Redesigning a minibinder against B9 domain-containing protein 1

The target is B9 domain-containing protein 1 from Xenopus laevis.

Target sequence: MASGPSVFLLNVSGQIESAEFPEFDDLYCKYSFVYGHDWAPTSGIEEGISQITSKSQGGKQTLVWNFPVEITFKSTNPYGWPQIVISVYGPDVFGNDVVRGYGAVHLPFTPGRHTRTIPMFVPESSSRLQRFTSWFMGRRPEFTDPKVVAQGEGREVTRVRSQGCVTVSFNVVTKDLKKLGYNTGSSDFPSAQLMPQP

Starting binder sequence: MLEEIKEKIKEMKEKILNYEFDENDPEEQIMFRLSGIKIENGKPYIFFDPDDEAQLEDFLLDFLPKEIAKYLVGDEEIREEILKIAREVLNEKR

Structure prediction before any mutation:
């Protein structure tokens, strides 16, 4: 009789620590998770909105949120590994909130503490911004599917412009991954060196 | 098994570099850009540093075929060989 679990668990906790956006201030971020169809959240929060933060008095250029993130997923296989997707917003000259950047990164898969710096971009053409925002927050991790070349007329060339970066920290715990036949564990050496010091 | 993995990674690279991209589709451009591929003059380029392990792992989670991706996450010894092979393949000129 085959024994053992039919799923493994991925728990990730951490925070959206800070951002660097040279041209902008008074920013907040939204986040959500995107994951493959064999993945499901089991607990935690799938999306959130941070407080507004400003660059500190004294000339620092770092925008600090320290906004907590915690989520647990289950899956039968590692394909479609979850990503955190982040959008950053701030006021324009009229005081309206506009998006200042988008970024995404896969959740780390080795146990222990990780830090990721996520480059943040916007489309250079603003005519599609609202449609892009909706699509981006729901995007899937399947980039390898080919798209037939469109034969458009009057095409607008769209470029992506870098705006800054966001720093996120994670602490990763997995359960039953090894029991499903996966071995994530050379982390004893690196995890010991990555543990926080008192 | 390692020779099969190497061939699959080479096939992955070729599929990416030969992808027929719609330059006017911002969704596709941004999805590729977020995964470490930029488009210049209608041609894709891998623009992240394959020697940065975190960037390489993030890239591979997007593009590695399903039958190999399980080893990246789930098998420590094979993972190190996948990373080594991927660095070699992705650092080659096309």

Every structure here is computed, and every effect reflects how a prediction rates the interface, not a measurement.

The first mutant, E27I+E76L, is about level with the starting design in the prediction. In binder helix 2, isoleucine 27 lies against target F132 and W135, as the glutamate does, and also reaches V148. In helix 5, position 76 keeps its hydrogen bond to target N183, which runs between backbones and needs no particular side chain. The starting sequence remains the working design.

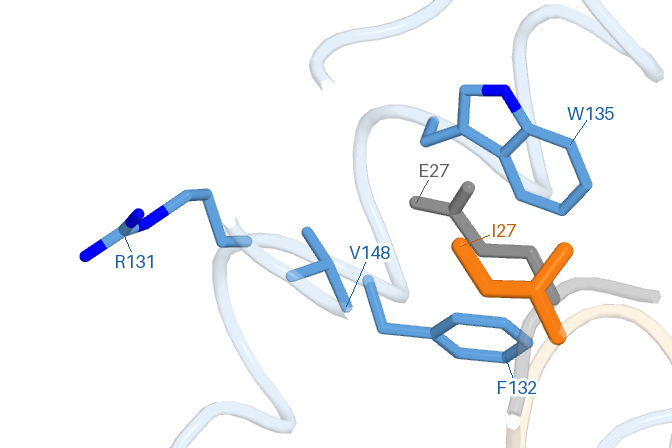
E27I near target F132, W135 and V148, with the old side chain gray, the new one orange and target residues blue. Dashes in these pictures mark polar contacts in a single prediction; the discussion ignores those that don't recur across predictions.

N24D+R33Y+F63Y+K66E is a better predicted binder. In helix 4, E66 stays against target Y79 and adds a hydrogen bond to N77. In helix 2, Y33 keeps the arginine's contact with target F121 and adds V160, nonpolar partners that plausibly suit a ring. Binder loop residue 24 gives up target R155, E156 and V157 as the pose shifts, and position 63 has no steady partner before or after. The credit cannot be divided, and all four replacements enter the working design.

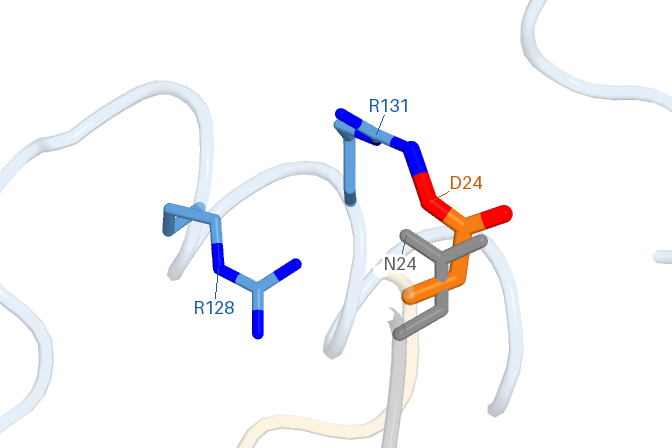
N24D near target R128 and R131, with the old binder laid onto the new pose.

E66K+V73L comes out far behind in the prediction, and the binder can no longer be placed reliably. Both replacements are in helix 4. One removes the glutamate that bonds to target N77, and the other reshapes a side chain nestled among target P78, W81, F109 and L177. Leucine branches farther from the backbone than valine and may fit badly, but either change could be responsible. Neither is kept.

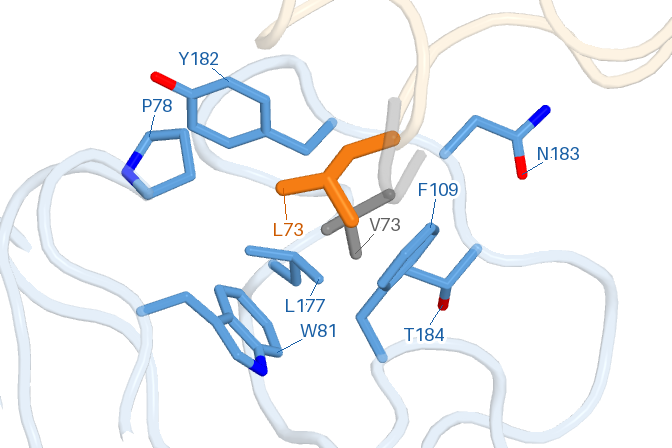
V73L among target P78, W81, F109 and L177.

With A69Q+V73I, also in helix 4, the binder outperforms the working design in silico. Alanine 69 only grazes target Y79, whereas the longer glutamine rests against it. Isoleucine 73 retains target P78, W81 and F109, though not L177 in this pose. It adds a carbon while keeping valine's branch next to the backbone, which may suit this hydrophobic patch. Both replacements are carried forward.

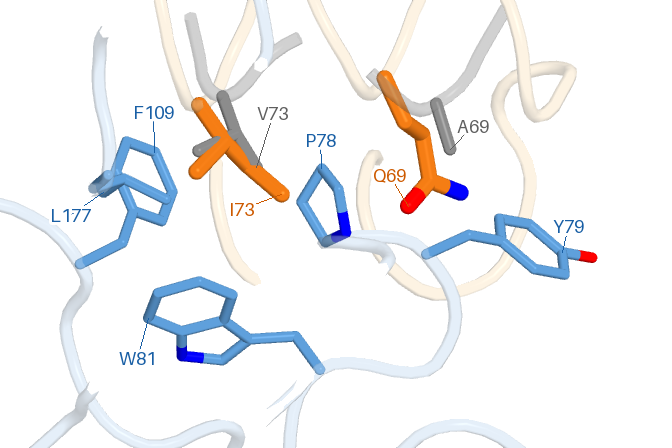
V73I and A69Q with target P78, Y79, W81 and F109.

P26E+L61M makes a much poorer predicted binder. In helix 2, position 26 trades its contact with target T158 for V157 and a salt bridge to R128, while nearby binder residues lose target F132, P123 and R139. Proline's rigidity may have helped seat this helix. In helix 3, methionine 61 meets target W81, H106 and F109 just as leucine does, so its partners reveal no fault, although it is more flexible. The pair is dropped.

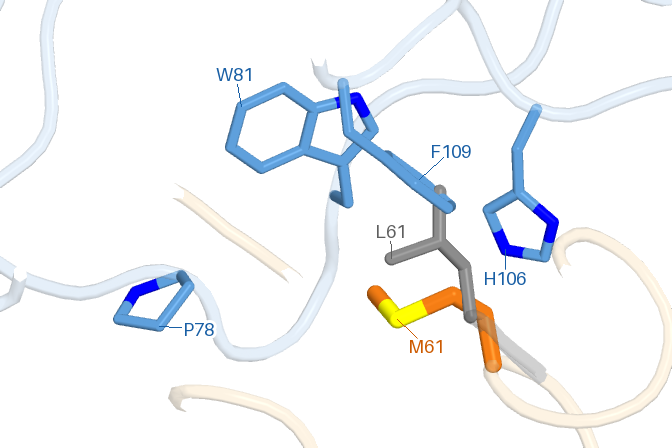
L61M beside target W81, H106 and F109.

E4L+L61Q underperforms badly in silico and is set aside. Position 4, in helix 1, makes no lasting target contact in either form, so suspicion falls on position 61. Glutamine still reaches target H106 and F109 but loses W81, and the binder shifts. A polar amide is probably a poor substitute for leucine among these aromatic rings.

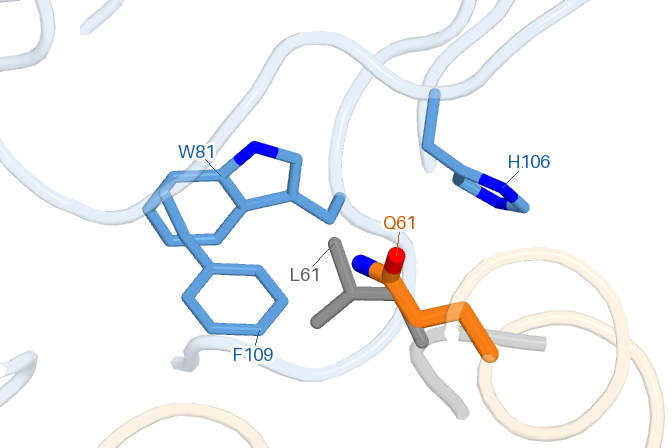
L61Q with target W81, H106 and F109.

The prediction puts L34N+L61I far behind the working design. In helix 2, asparagine 34 still meets target G103, but brings a polar group where leucine offers hydrocarbon. Isoleucine 61 loses target W81 despite being leucine's isomer, suggesting that shape matters there as well as hydrophobicity. The two effects cannot be separated, and neither replacement stays.

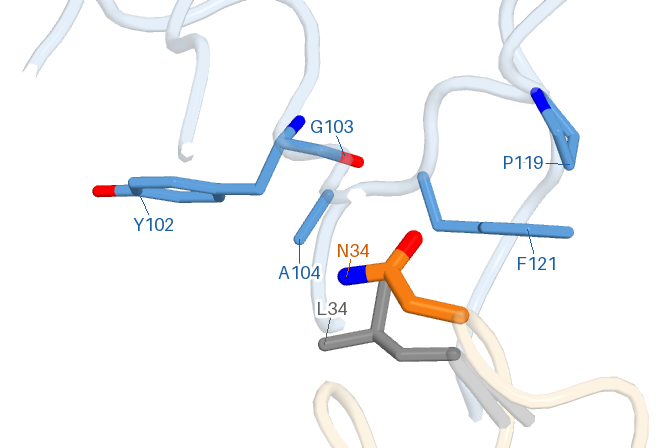
L34N near target G103, P119 and F121.

E27Y+K70F comes out slightly ahead in the prediction. Binder position 27 gives up a salt bridge with target R131, keeps F132 and gains V149 and A150. In helix 4, lysine 70 only brushes target N77 and P78, while phenylalanine settles against both and against Y182. Broader packing by the rings may account for the small gain, and both join the working design.

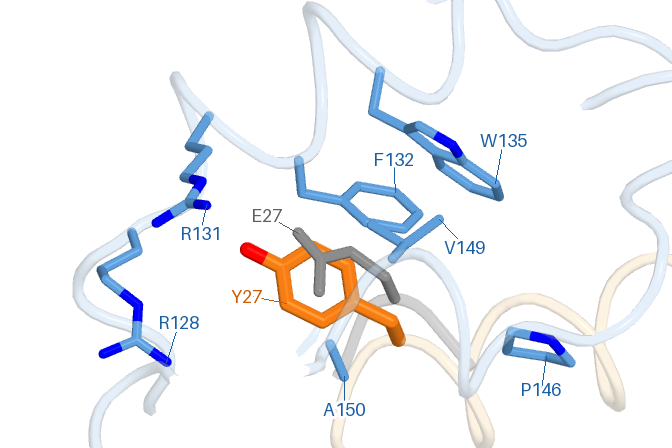
E27Y among target R131, F132, V149 and A150.

M31Y+A54Y is a poorer predicted binder. Methionine 31 in helix 2 lies among target W135, F136, R139 and P146; tyrosine gains a hydrogen bond to R139 but loses W135 and P146. In helix 3, tyrosine 54 keeps alanine's partner, target R116, and forms hydrogen bonds to it and to the H106 backbone. The binder shifts, however, and the new bonds apparently do not repay the lost helix 2 packing. The working design is unchanged.

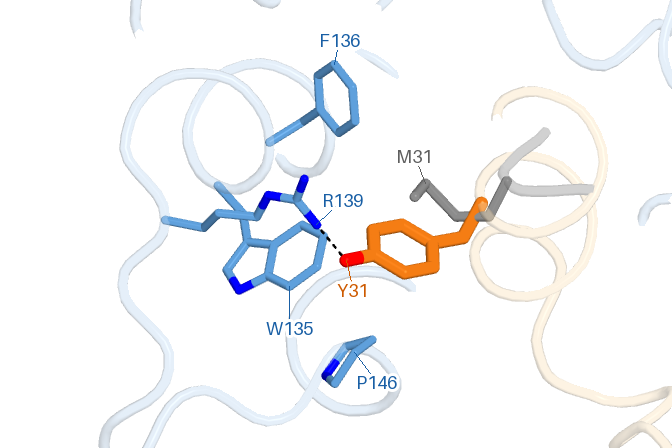
M31Y with target W135, F136, R139 and P146.

Y27I+F70K roughly ties with the working design in silico. Isoleucine 27 meets target R131 and W135 in place of F132, V149 and A150, and lysine 70 only skims target P78 and Y182. In the shifted pose, binder K15 forms a salt bridge with target D145 and binder Y19 engages target P146, perhaps compensating. The rings at 27 and 70 stay, though they do not appear essential.

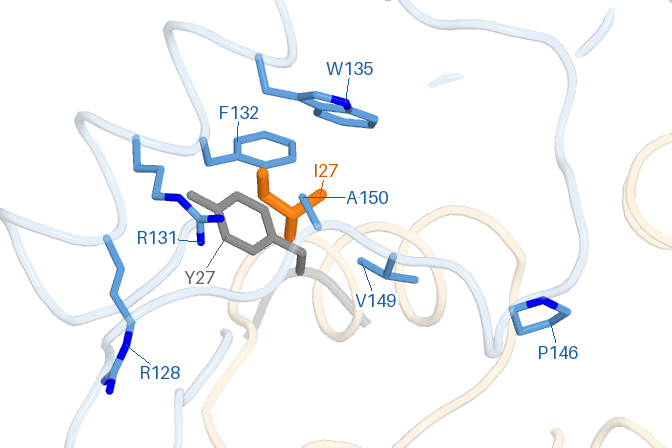
Y27I near target R131, F132, W135 and V149.

E66L+I73T is a far poorer predicted binder, with no dependable placement on the target. Leucine 66 cannot make glutamate's side-chain hydrogen bond to target N77. Threonine 73 keeps the branch near the backbone, but would bring a hydroxyl to the nonpolar patch of target P78, W81, F109 and L177. Either could be costly, and both are discarded.

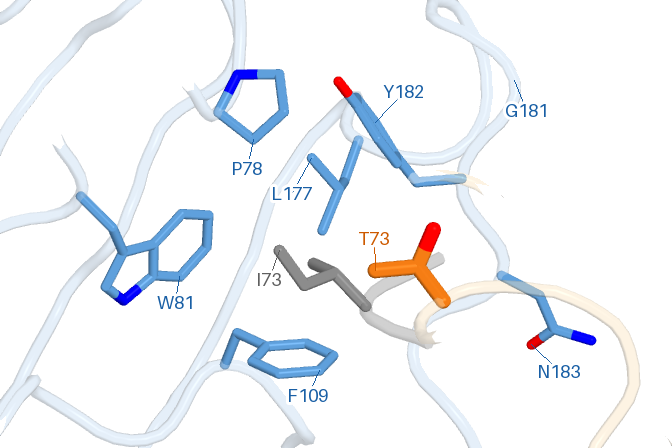
I73T among target P78, W81, F109 and L177.

Y27I+E66R falls behind in the prediction and is not adopted. Isoleucine 27 holds target F132 and V149 but loses A150. Arginine 66 remains on target Y79 without the hydrogen bond to N77. Since isoleucine 27 is tolerated in earlier mutants, the charge reversal at 66 is the likelier cause.

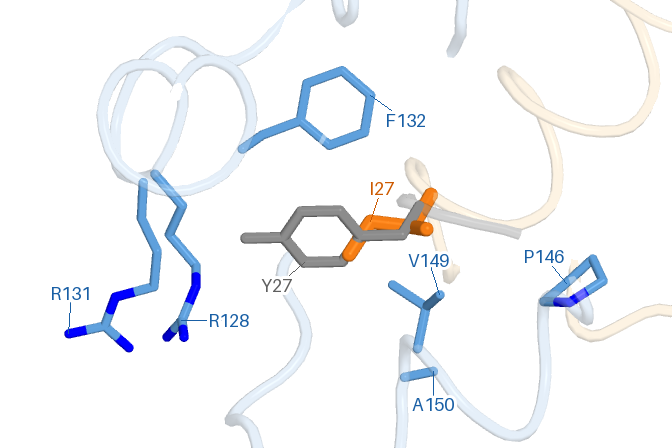
Y27I beside target F132, V149 and A150.

In silico, L34G+L72I underperforms by a wide margin, and its position on the target becomes uncertain. Glycine removes the binder side chain that covers target G103, F121 and F136, and its flexibility may also loosen helix 2. In helix 4, isoleucine 72 reshapes a residue that leans on target F109. Lost hydrophobic packing is a plausible explanation, and both leucines are retained.

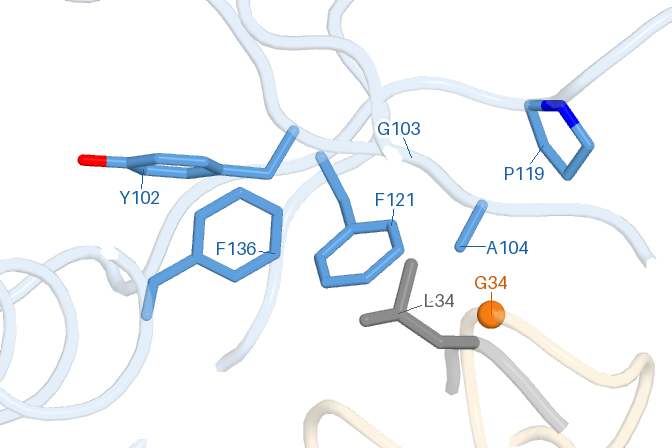
L34G with target G103, F121 and F136.

Y27E+Y33R, which restores two starting residues, comes out behind in the prediction. Glutamate 27 leaves target F132, V149 and A150 for hydrogen bonds with W135 and the F143 backbone. Arginine 33 keeps target F121 and V160 and adds a bond to the V160 backbone. Meanwhile, binder M31 loses target F136, R139 and P146, so the extra polar contacts may come at the expense of packing. The tyrosines stay.

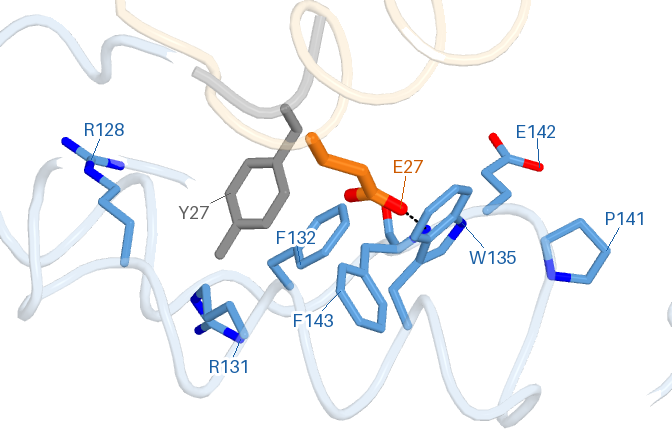
Y27E near target F132, W135 and F143.

D25V+D58S gives a much poorer predicted binder and is rejected. In the loop before helix 2, valine 25 rests on target P146 and A150, which aspartate hardly reaches. In helix 3, serine 58 preserves the hydrogen bonds to target H106 and its backbone but loses V105, and binder M31 slips off target F136 and P146. Aspartate's charge or reach may matter, though these contacts do not fully explain so large a drop.

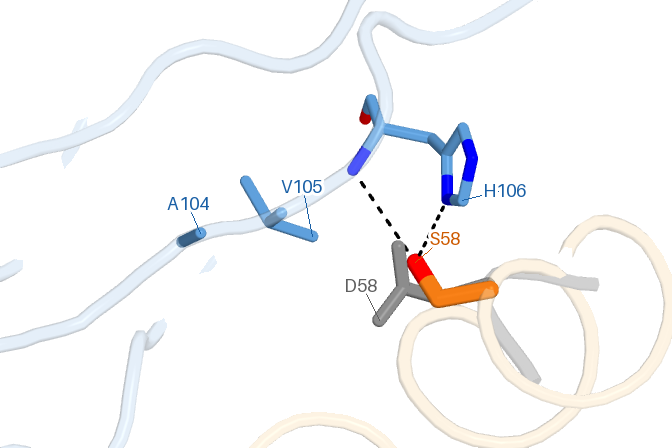
D58S beside target A104, V105 and H106.

L61I+G74T underperforms the working design in silico. Isoleucine 61 again keeps target H106 and F109 while losing W81. Threonine 74 in helix 4 comes near target P78, L177 and K178 but, like the glycine, makes only glancing contact. The recurring loss of W81 supports a preference for leucine's shape at 61, and neither replacement is taken up.

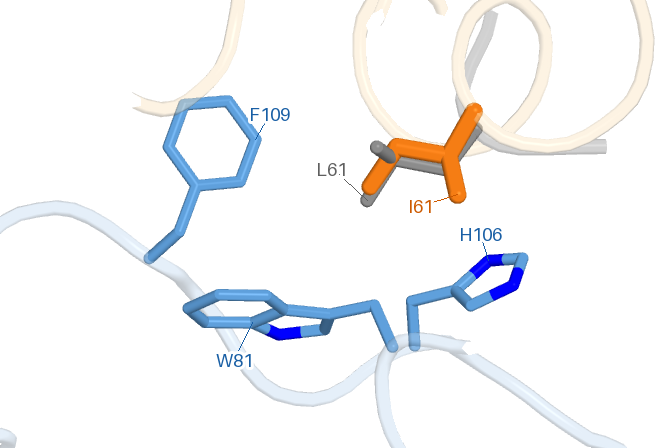
L61I with target W81, H106 and F109.

M1F+E67A is a poorer predicted binder. At the binder's N terminus, phenylalanine touches target F189, as methionine does. In helix 4, position 67 exchanges target L194 for P190. The pose shifts, with binder P26 losing target T158 and binder Y27 losing target F132 and V149, so the cost may arise away from the replacements themselves. Both are left out.

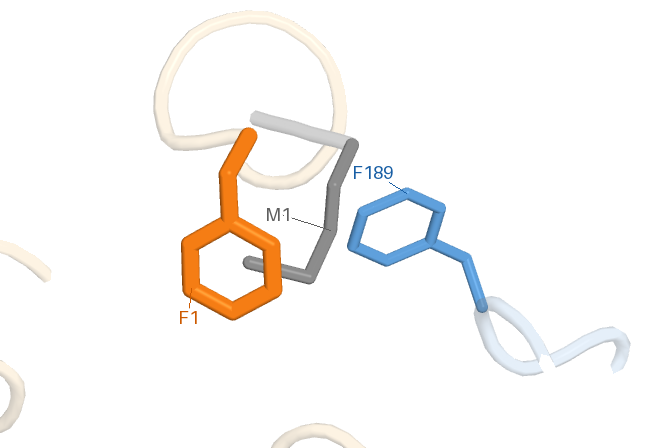
M1F next to target F189.

The best design overall carries N24D+E27Y+R33Y+F63Y+K66E+A69Q+K70F+V73I. It comes out far ahead of the starting design in the prediction, and its interface is modelled with moderate confidence.

Final binder sequence: MLEEIKEKIKEMKEKILNYEFDEDDPYEQIMFYLSGIKIENGKPYIFFDPDDEAQLEDFLLDYLPEEIQFYLIGDEEIREEILKIAREVLNEKR

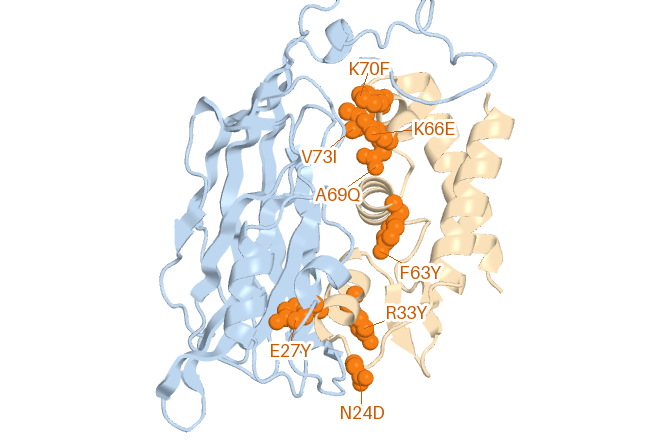
The whole final complex, with the target pale blue, the binder pale orange and side chains that differ from the start as orange spheres.

The predictions favor a binder that covers two largely hydrophobic regions of this target, although each positional preference is inferred from replacements made in groups. The first region, around target P78, W81, H106 and F109, is best served by leucine at binder position 61 and isoleucine at 73, where valine is also workable. At its rim, the favored binder residues are polar: D58 bonding to target H106, E66 bonding to target N77, and Q69 lying against target Y79.

The second region, including target F121, F132, W135, F136 and V160, receives binder helix 2. Here the predictions favor nonpolar I30, M31 and L34 and aromatic Y33, with P26 retained. Rings at binder position 27 in this region and 70 in the first together add only a little.

The changes to avoid are those seen in the poorer predicted binders: polar residues at binder positions 34, 61 or 73, glycine at 34, tyrosine at 31, serine at 58, and positive or nonpolar residues at 66. Even similar hydrophobic side chains, such as isoleucine or methionine at 61 and leucine at 73, deserve caution. Extra hydrogen bonds and salt bridges are no assurance of a better prediction when they come with a loss of the existing packing.